The target is an AraC-type arabinose-binding/dimerisation domain-containing protein from Actinomycetes.

Target sequence: MKKTIPLDEGTDLVAKKMVGTGGTPFPRHSASHESVLVMVDGSCTITFPHVVRELQTGDTFIVPAHEVHQVVGTPDFAAVHVMPKNIRFAFTA

Starting antibody Fv, with heavy (HC) and light (LC) chains each numbered sequentially: VH: EVQLVESGGGLVQPGRSLRLSCTASGFTFSDYSMDWVRQAPGKGLEWVAEIQHEDMDYHTEYAESVKGRFTISRDDSKSIVYLQMNSLRTEDTALYYCTRENVVESDGKFYQYMDVWGKGTTVTVSS VL: DIQMTQSPSSVSASVGDRVTITCRASQSISSFLNWYQQKPGKAPKLLIYKASSLHSGVPSRFSGSGSGTDFTLTISSLQPEDFASYFCQQVYPHPLTFGGGTKVEME

Predicted complex (target, then binder):
Amino acid sequence: MKKTIPLDEGTDLVAKKMVGTGGTPFPRHSASHESVLVMVDGSCTITFPHVVRELQTGDTFIVPAHEVHQVVGTPDFAAVHVMPKNIRFAFTA
Amino acid sequence: EVQLVESGGGLVQPGRSLRLSCTASGFTFSDYSMDWVRQAPGKGLEWVAEIQHEDMDYHTEYAESVKGRFTISRDDSKSIVYLQMNSLRTEDTALYYCTRENVVESDGKFYQYMDVWGKGTTVTVSS
Amino acid sequence: DIQMTQSPSSVSASVGDRVTITCRASQSISSFLNWYQQKPGKAPKLLIYKASSLHSGVPSRFSGSGSGTDFTLTISSLQPEDFASYFCQQVYPHPLTFGGGTKVEME
């Protein structure tokens, strides 16, 4: 199961909660801007074209702009994702 | 054959509303982001709005000139994208195109382009 | 917003001529640039994506080059069906923006 829950929104930033269970992958995508991922429970991997990052509870990670990536719980995670309000996502069909 | 067919254009007075429709066929509509692009008479192209597909939570974006007045939406069961245009102004006069966004992955990045265009539907806003 | 400046605004050319159209972005857009052709009374048609990649079915006389802020569309030997308007488009950040267009017309 994968889920994105709105948390809070300001003038320039928005925060959402990501929750993944059972190793269900989030979509492969890229974003127009950097964002911040803060691990609040469990663990996940973020797969980039040339590297895989493993994140644990308490880790903070800057997701780079324009890089295709995919987040997968190992097997379960929750994270707070903070991004610019005007961020634009891209994905394949 | 992949097709987009716009409808709903017409002549309206300033301050009125109009709803455009774009019917898609020949492809799996629910897999694609869709856009509206307009072209004023004798002018260039202006992007108006984008709606992403379900996996991206139907995220929408708008040009600043239409934000708060226009709403893009879609009905995947009917393969239709809509543009609700409220508080129309004379500067909204244009031919409105519906477009399909496609994406290719190259060198770890996604590159987007508009590969299918409709013929457009004309909106004229005049006293 | 990223401003796309296209030049020239028009060009008069003959069949067989080499035609070059330029597009300049107000800030770097890497290779997130597309080119479209629009014939009078018709919808735009994709020619080139990712600055230099030819879309399926587009003749090889069309080519694109550039990265960062400066981009070029070249028609190596103009054909009668190439008299049209050409638009660049950036897809780096929103709002998505088009250049002002270049009209290629018969001399």

All the structures and outcomes we discuss are a model's predictions, plausible but unmeasured.

## Round 1: HC Asp55

We begin in CDR-H2 with HC Asp55 to Ser, and predicted affinity is essentially unchanged. Aspartate only grazes the target's Pro27, and serine only grazes its Phe91, so this charge probably matters little. We keep the starting design.

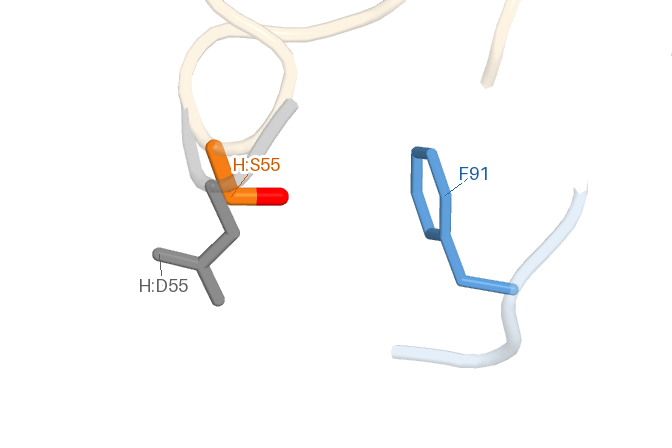
HC Asp55 to Ser near target Phe91, with the old side chain gray, the new one orange and the target blue. Each close-up shows one of several predicted models, with close polar atoms joined by dashes; the description keeps to bonds found in a majority of the models.

## Round 2: HC Gly108

In CDR-H3, HC Gly108 to Asp leaves computed binding about level. The backbone hydrogen bond with target Val68 survives. Aspartate adds packing against the target's Pro49 and a hydrogen bond to its His50, but sits near its negatively charged Glu67. Those effects may cancel, and glycine stays.

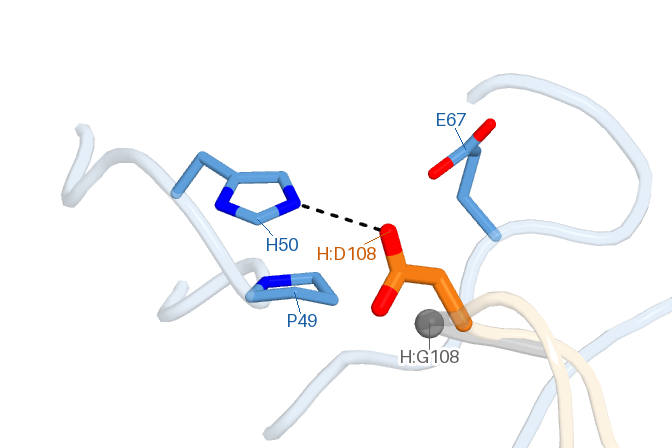
HC Gly108 to Asp, with target Pro49, His50 and Glu67.

## Round 3: HC Asp31

HC Asp31 to Asn, in CDR-H1, is computed to be neutral. Its contact with target Ala93 loosens. Elsewhere, LC His94 gains a hydrogen bond to target Arg88, while HC Gln52 and Val103 lose packing on the target's tail. We leave this apparently even trade behind.

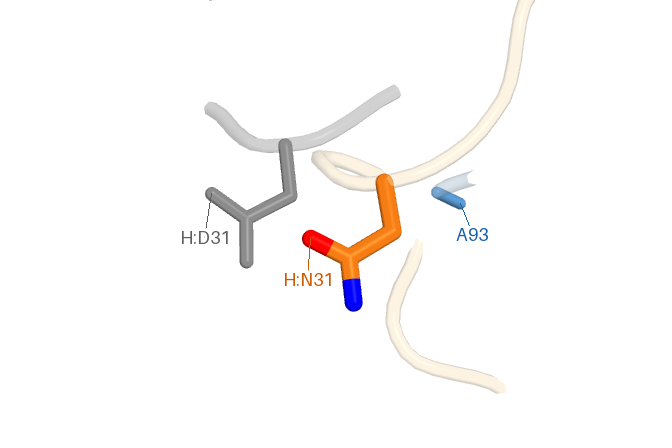
HC Asp31 to Asn beside target Ala93.

## Round 4: HC Met56

Back in CDR-H2, HC Met56 to Tyr makes no clear difference to predicted affinity. Methionine lies against the target's Phe89 and Phe91; the ring keeps Phe91 and exchanges Phe89 for Pro27, while some packing elsewhere slips. Either side chain seems to suit this hydrophobic patch, and we retain methionine.

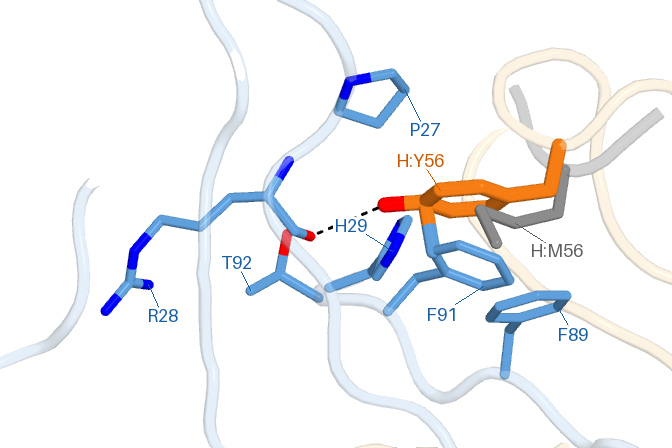
HC Met56 to Tyr, with target Pro27, Phe89 and Phe91.

## Round 5: LC Leu96

Now take LC Leu96 to Phe, in CDR-L3. Computed binding goes down sharply. Leucine rests against target Arg88, but with phenylalanine the model cannot place the antibody reliably. The ring may simply be too large, so leucine remains.

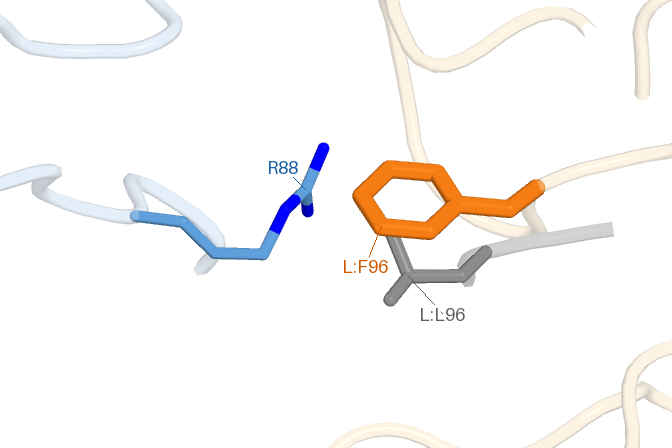
LC Leu96 to Phe beside target Arg88.

## Round 6: HC Gln112

HC Gln112 to Tyr, in CDR-H3, is predicted to destabilize the complex severely. Glutamine hydrogen-bonds to the target's Arg88 and leans on its Ala90. Tyrosine yields no dependable structure, so crowding by the rigid ring is only a guess. We keep glutamine.

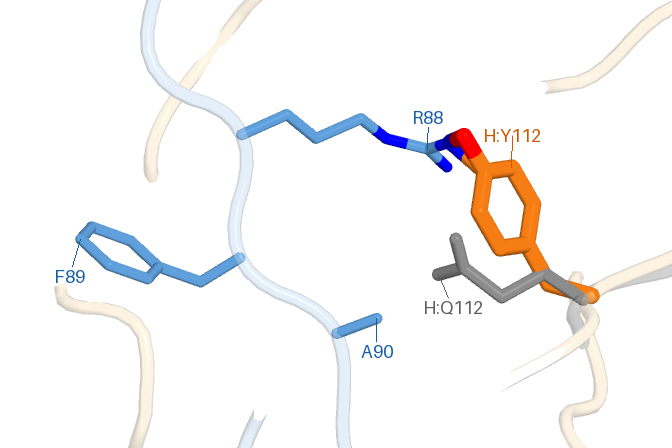
HC Gln112 to Tyr, with target Arg88, Phe89 and Ala90.

## Round 7: LC His94

With LC His94 to Ala, in CDR-L3, predicted affinity is higher. Histidine touches the target's Asn86 and Arg88, and alanine keeps only Arg88. Notice, though, that the backbone of LC Val91 now hydrogen-bonds to that arginine, even as HC Val103 leaves target Thr92. A smaller neighbor may let the arginine settle against the loop. This becomes the best design so far.

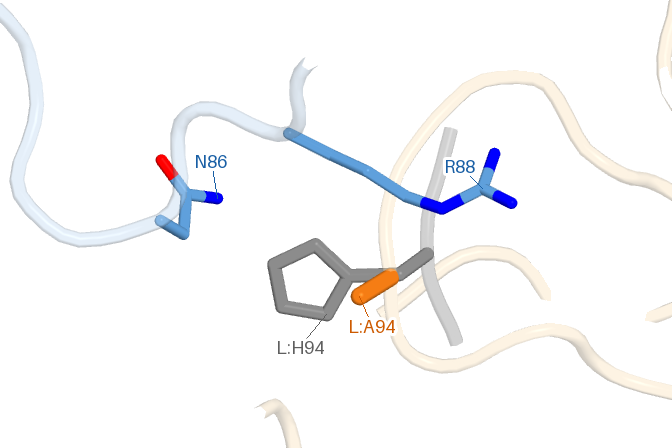
LC His94 to Ala, with target Asn86 and Arg88.

## Round 8: HC Gly108

On that background, HC Gly108 to Met is computed to be strongly unfavorable. The backbone bond to target Val68 persists, and methionine adds packing against the target's Pro49 and His50. The contacts do not explain the loss, and we drop the mutation.

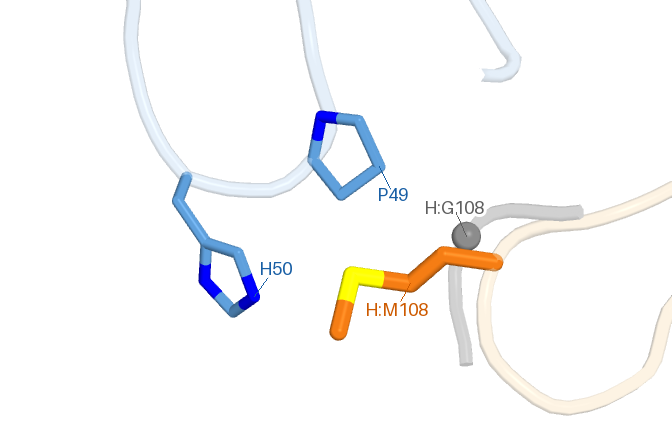
HC Gly108 to Met, with target Pro49 and His50.

## Round 9: HC Gln112 and LC Val91

Here HC Gln112 to Tyr comes with LC Val91 to Ser, and predicted affinity is much lower. Both original residues hydrogen-bond to target Arg88, valine through its backbone. The variant has no trustworthy binding geometry. Tyrosine alone is damaging in round 6, making it the likelier culprit, but neither mutation goes forward.

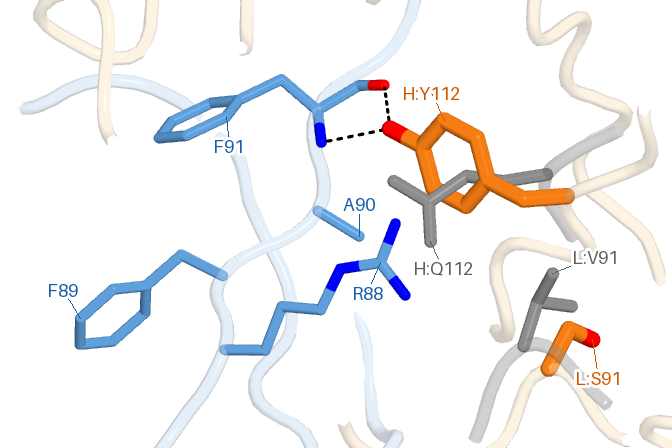
HC Gln112 to Tyr and LC Val91 to Ser, with target Arg88 through Phe91.

## Round 10: HC Glu105 and LC Tyr92

Next we pair HC Glu105 to Asp with LC Tyr92 to Arg, and computed binding goes down steeply. The CDR-H3 glutamate forms a salt bridge with target Arg28, and the CDR-L3 tyrosine both packs against and hydrogen-bonds to target His66. A shorter acid might fall short, and arginine gives up the ring. With the variant's placement uncertain and two mutations at once, we cannot assign blame, and keep neither.

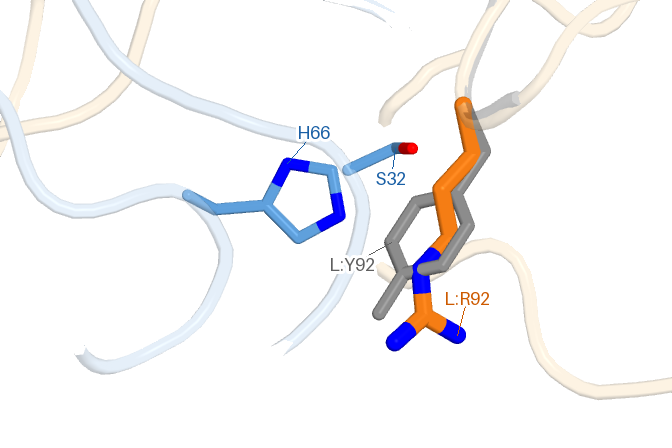
LC Tyr92 to Arg, laid onto the earlier design's pose, with target Ser32 and His66.

## Round 11: HC Phe110 and Gln112

Together, HC Phe110 to Trp and HC Gln112 to Phe are predicted to destabilize the complex greatly. HC Phe110 nestles among the target's His29, Val68, Ala90, Phe91 and Thr92, with the glutamine also against Ala90. Enlarging both could overfill this space, though the model settles on no reliable arrangement. Both are set aside.

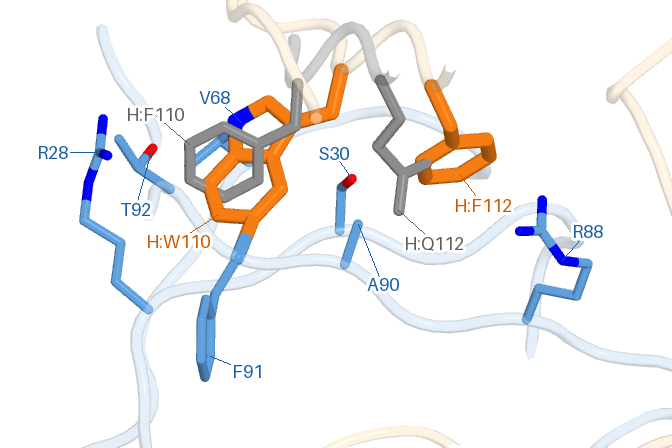
HC Phe110 to Trp and Gln112 to Phe, with target Val68, Arg88, Ala90 and neighbors.

## Round 12: HC Phe110

What about HC Phe110 to Asn? Predicted affinity is far lower. Asparagine still touches the target's Val68 and Ala90, and hydrogen-bonds to its Ser30, Thr92 and Ala90 backbone, but no longer packs against its His29 or Phe91. Polar bonds apparently cannot repay the loss of a buried ring, so phenylalanine stays.

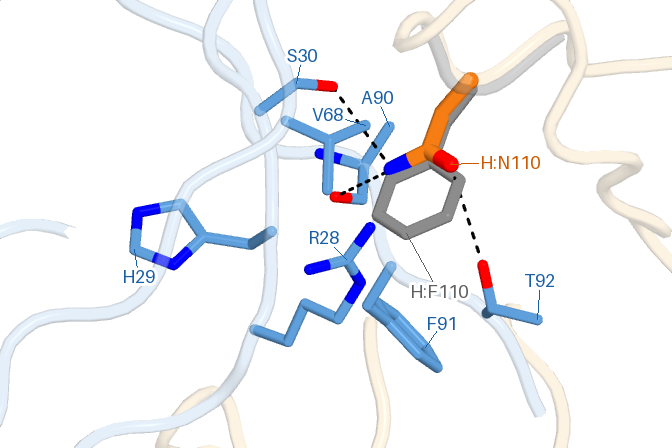
HC Phe110 to Asn, with target His29, Ser30, Val68 and Ala90 through Thr92.

## Round 13: HC Gln112

By itself, HC Gln112 to Phe is computed to be highly unfavorable, and we discard it. Phenylalanine cannot make glutamine's hydrogen bond to target Arg88, and the complex is again poorly defined. Since tyrosine fares similarly, the space beside target Ala90 probably excludes a ring, with or without a hydroxyl.

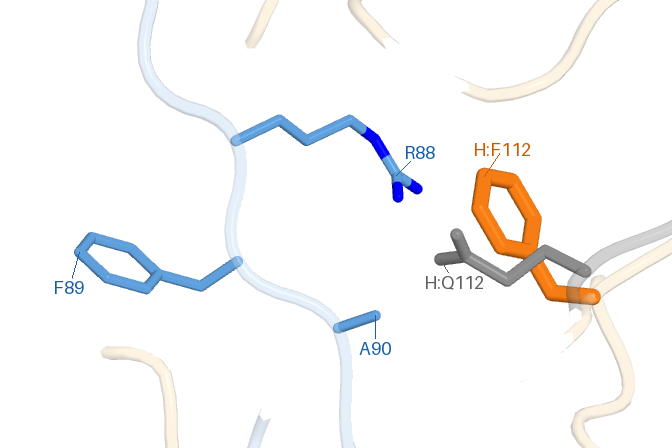
HC Gln112 to Phe, with target Arg88, Phe89 and Ala90.

## Round 14: HC Gly108

With HC Gly108 to Phe, computed binding goes down a long way. Like methionine, it keeps the bond to target Val68 and reaches the target's Pro49 and His50. Aspartate is tolerated on the earlier background, so hydrophobic bulk may be the trouble, although the contacts cannot confirm that. Glycine remains.

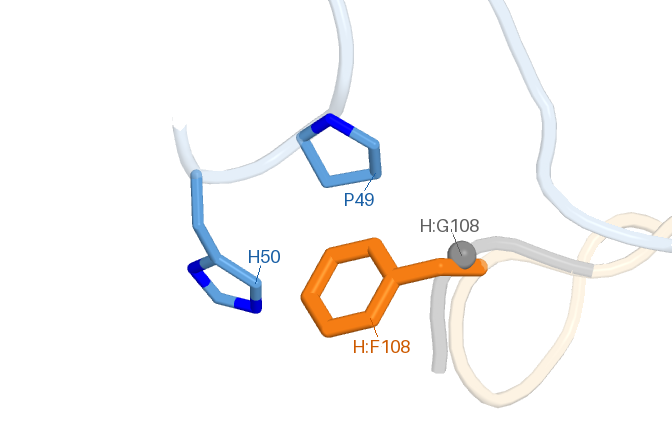
HC Gly108 to Phe, with target Pro49 and His50.

## Round 15: LC Val91 and Pro93

In CDR-L3, LC Val91 to Glu with LC Pro93 to Ser is predicted to stabilize the complex. Glutamate keeps the backbone bond to target Arg88 and adds a salt bridge, while HC Gln112 loses its hydrogen bond there. Serine, like proline, only brushes the target's Ser32 and His33, and LC Tyr92 gains a backbone bond to target His66. The charge pair is a tempting explanation, but a more flexible loop could also contribute. Both mutations enter the best design so far.

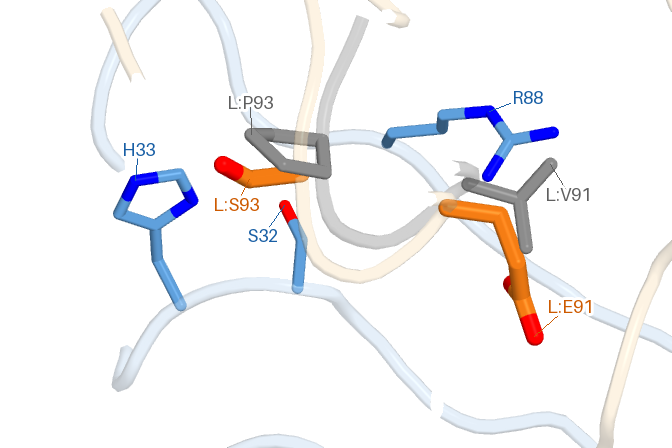
LC Val91 to Glu and Pro93 to Ser, with target Ser32, His33 and Arg88.

## Round 16: HC Ser33

In CDR-H1, we change HC Ser33 to Leu, and predicted affinity is much higher. Serine skims target Phe91 and leucine skims target Phe89, so direct contact explains little. But look at the neighbors: HC Glu50, Asp55 and Met56 gain packing against the target's Arg88, Phe91 and Pro27, respectively. Leucine may support them from behind, and we keep it.

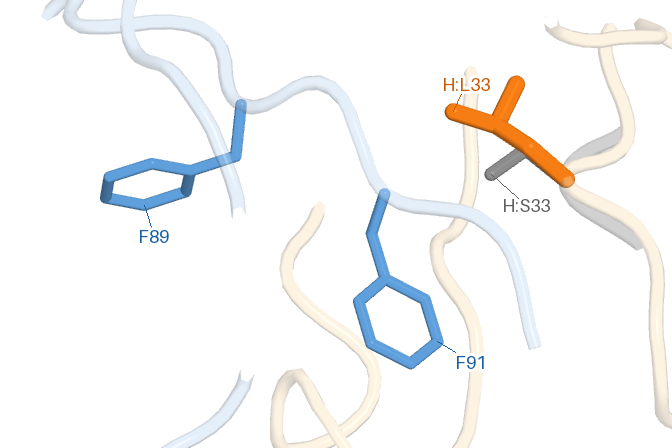
HC Ser33 to Leu, with target Phe89 and Phe91.

## What this target wants

The best design overall carries HC Ser33 to Leu, LC Val91 to Glu, LC Pro93 to Ser and LC His94 to Ala, and its predicted affinity is far higher than the starting design's.

Final sequence: VH: EVQLVESGGGLVQPGRSLRLSCTASGFTFSDYLMDWVRQAPGKGLEWVAEIQHEDMDYHTEYAESVKGRFTISRDDSKSIVYLQMNSLRTEDTALYYCTRENVVESDGKFYQYMDVWGKGTTVTVSS VL: DIQMTQSPSSVSASVGDRVTITCRASQSISSFLNWYQQKPGKAPKLLIYKASSLHSGVPSRFSGSGSGTDFTLTISSLQPEDFASYFCQQEYSAPLTFGGGTKVEME

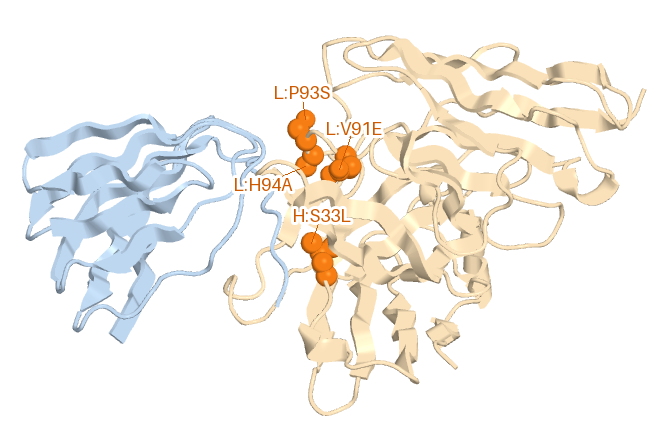
The final complex, with the target pale blue, the binder pale orange and the mutated side chains as orange spheres.

So the predictions favor a binder that grips the target's tail, from Arg88 to Ala93. That arginine is met by acids at HC 50, HC 101 and LC 91, the last tested only alongside LC Ser93, with a small alanine at LC 94 and leucine at LC 96. The hydrophobic stretch that follows suits phenylalanine at HC 110 and methionine or tyrosine at HC 56, with leucine nearby at HC 33. Around this core, HC Glu105 pairs with target Arg28, HC Gly108 bonds to the backbone of target Val68, and LC Tyr92 holds target His66.

The predictions disfavor aromatic rings at HC 112 and LC 96, large hydrophobic residues at HC 108, and a small polar replacement at HC 110. At those last two positions, new contacts accompany weaker computed binding, so a contact alone is no reason to keep a mutation.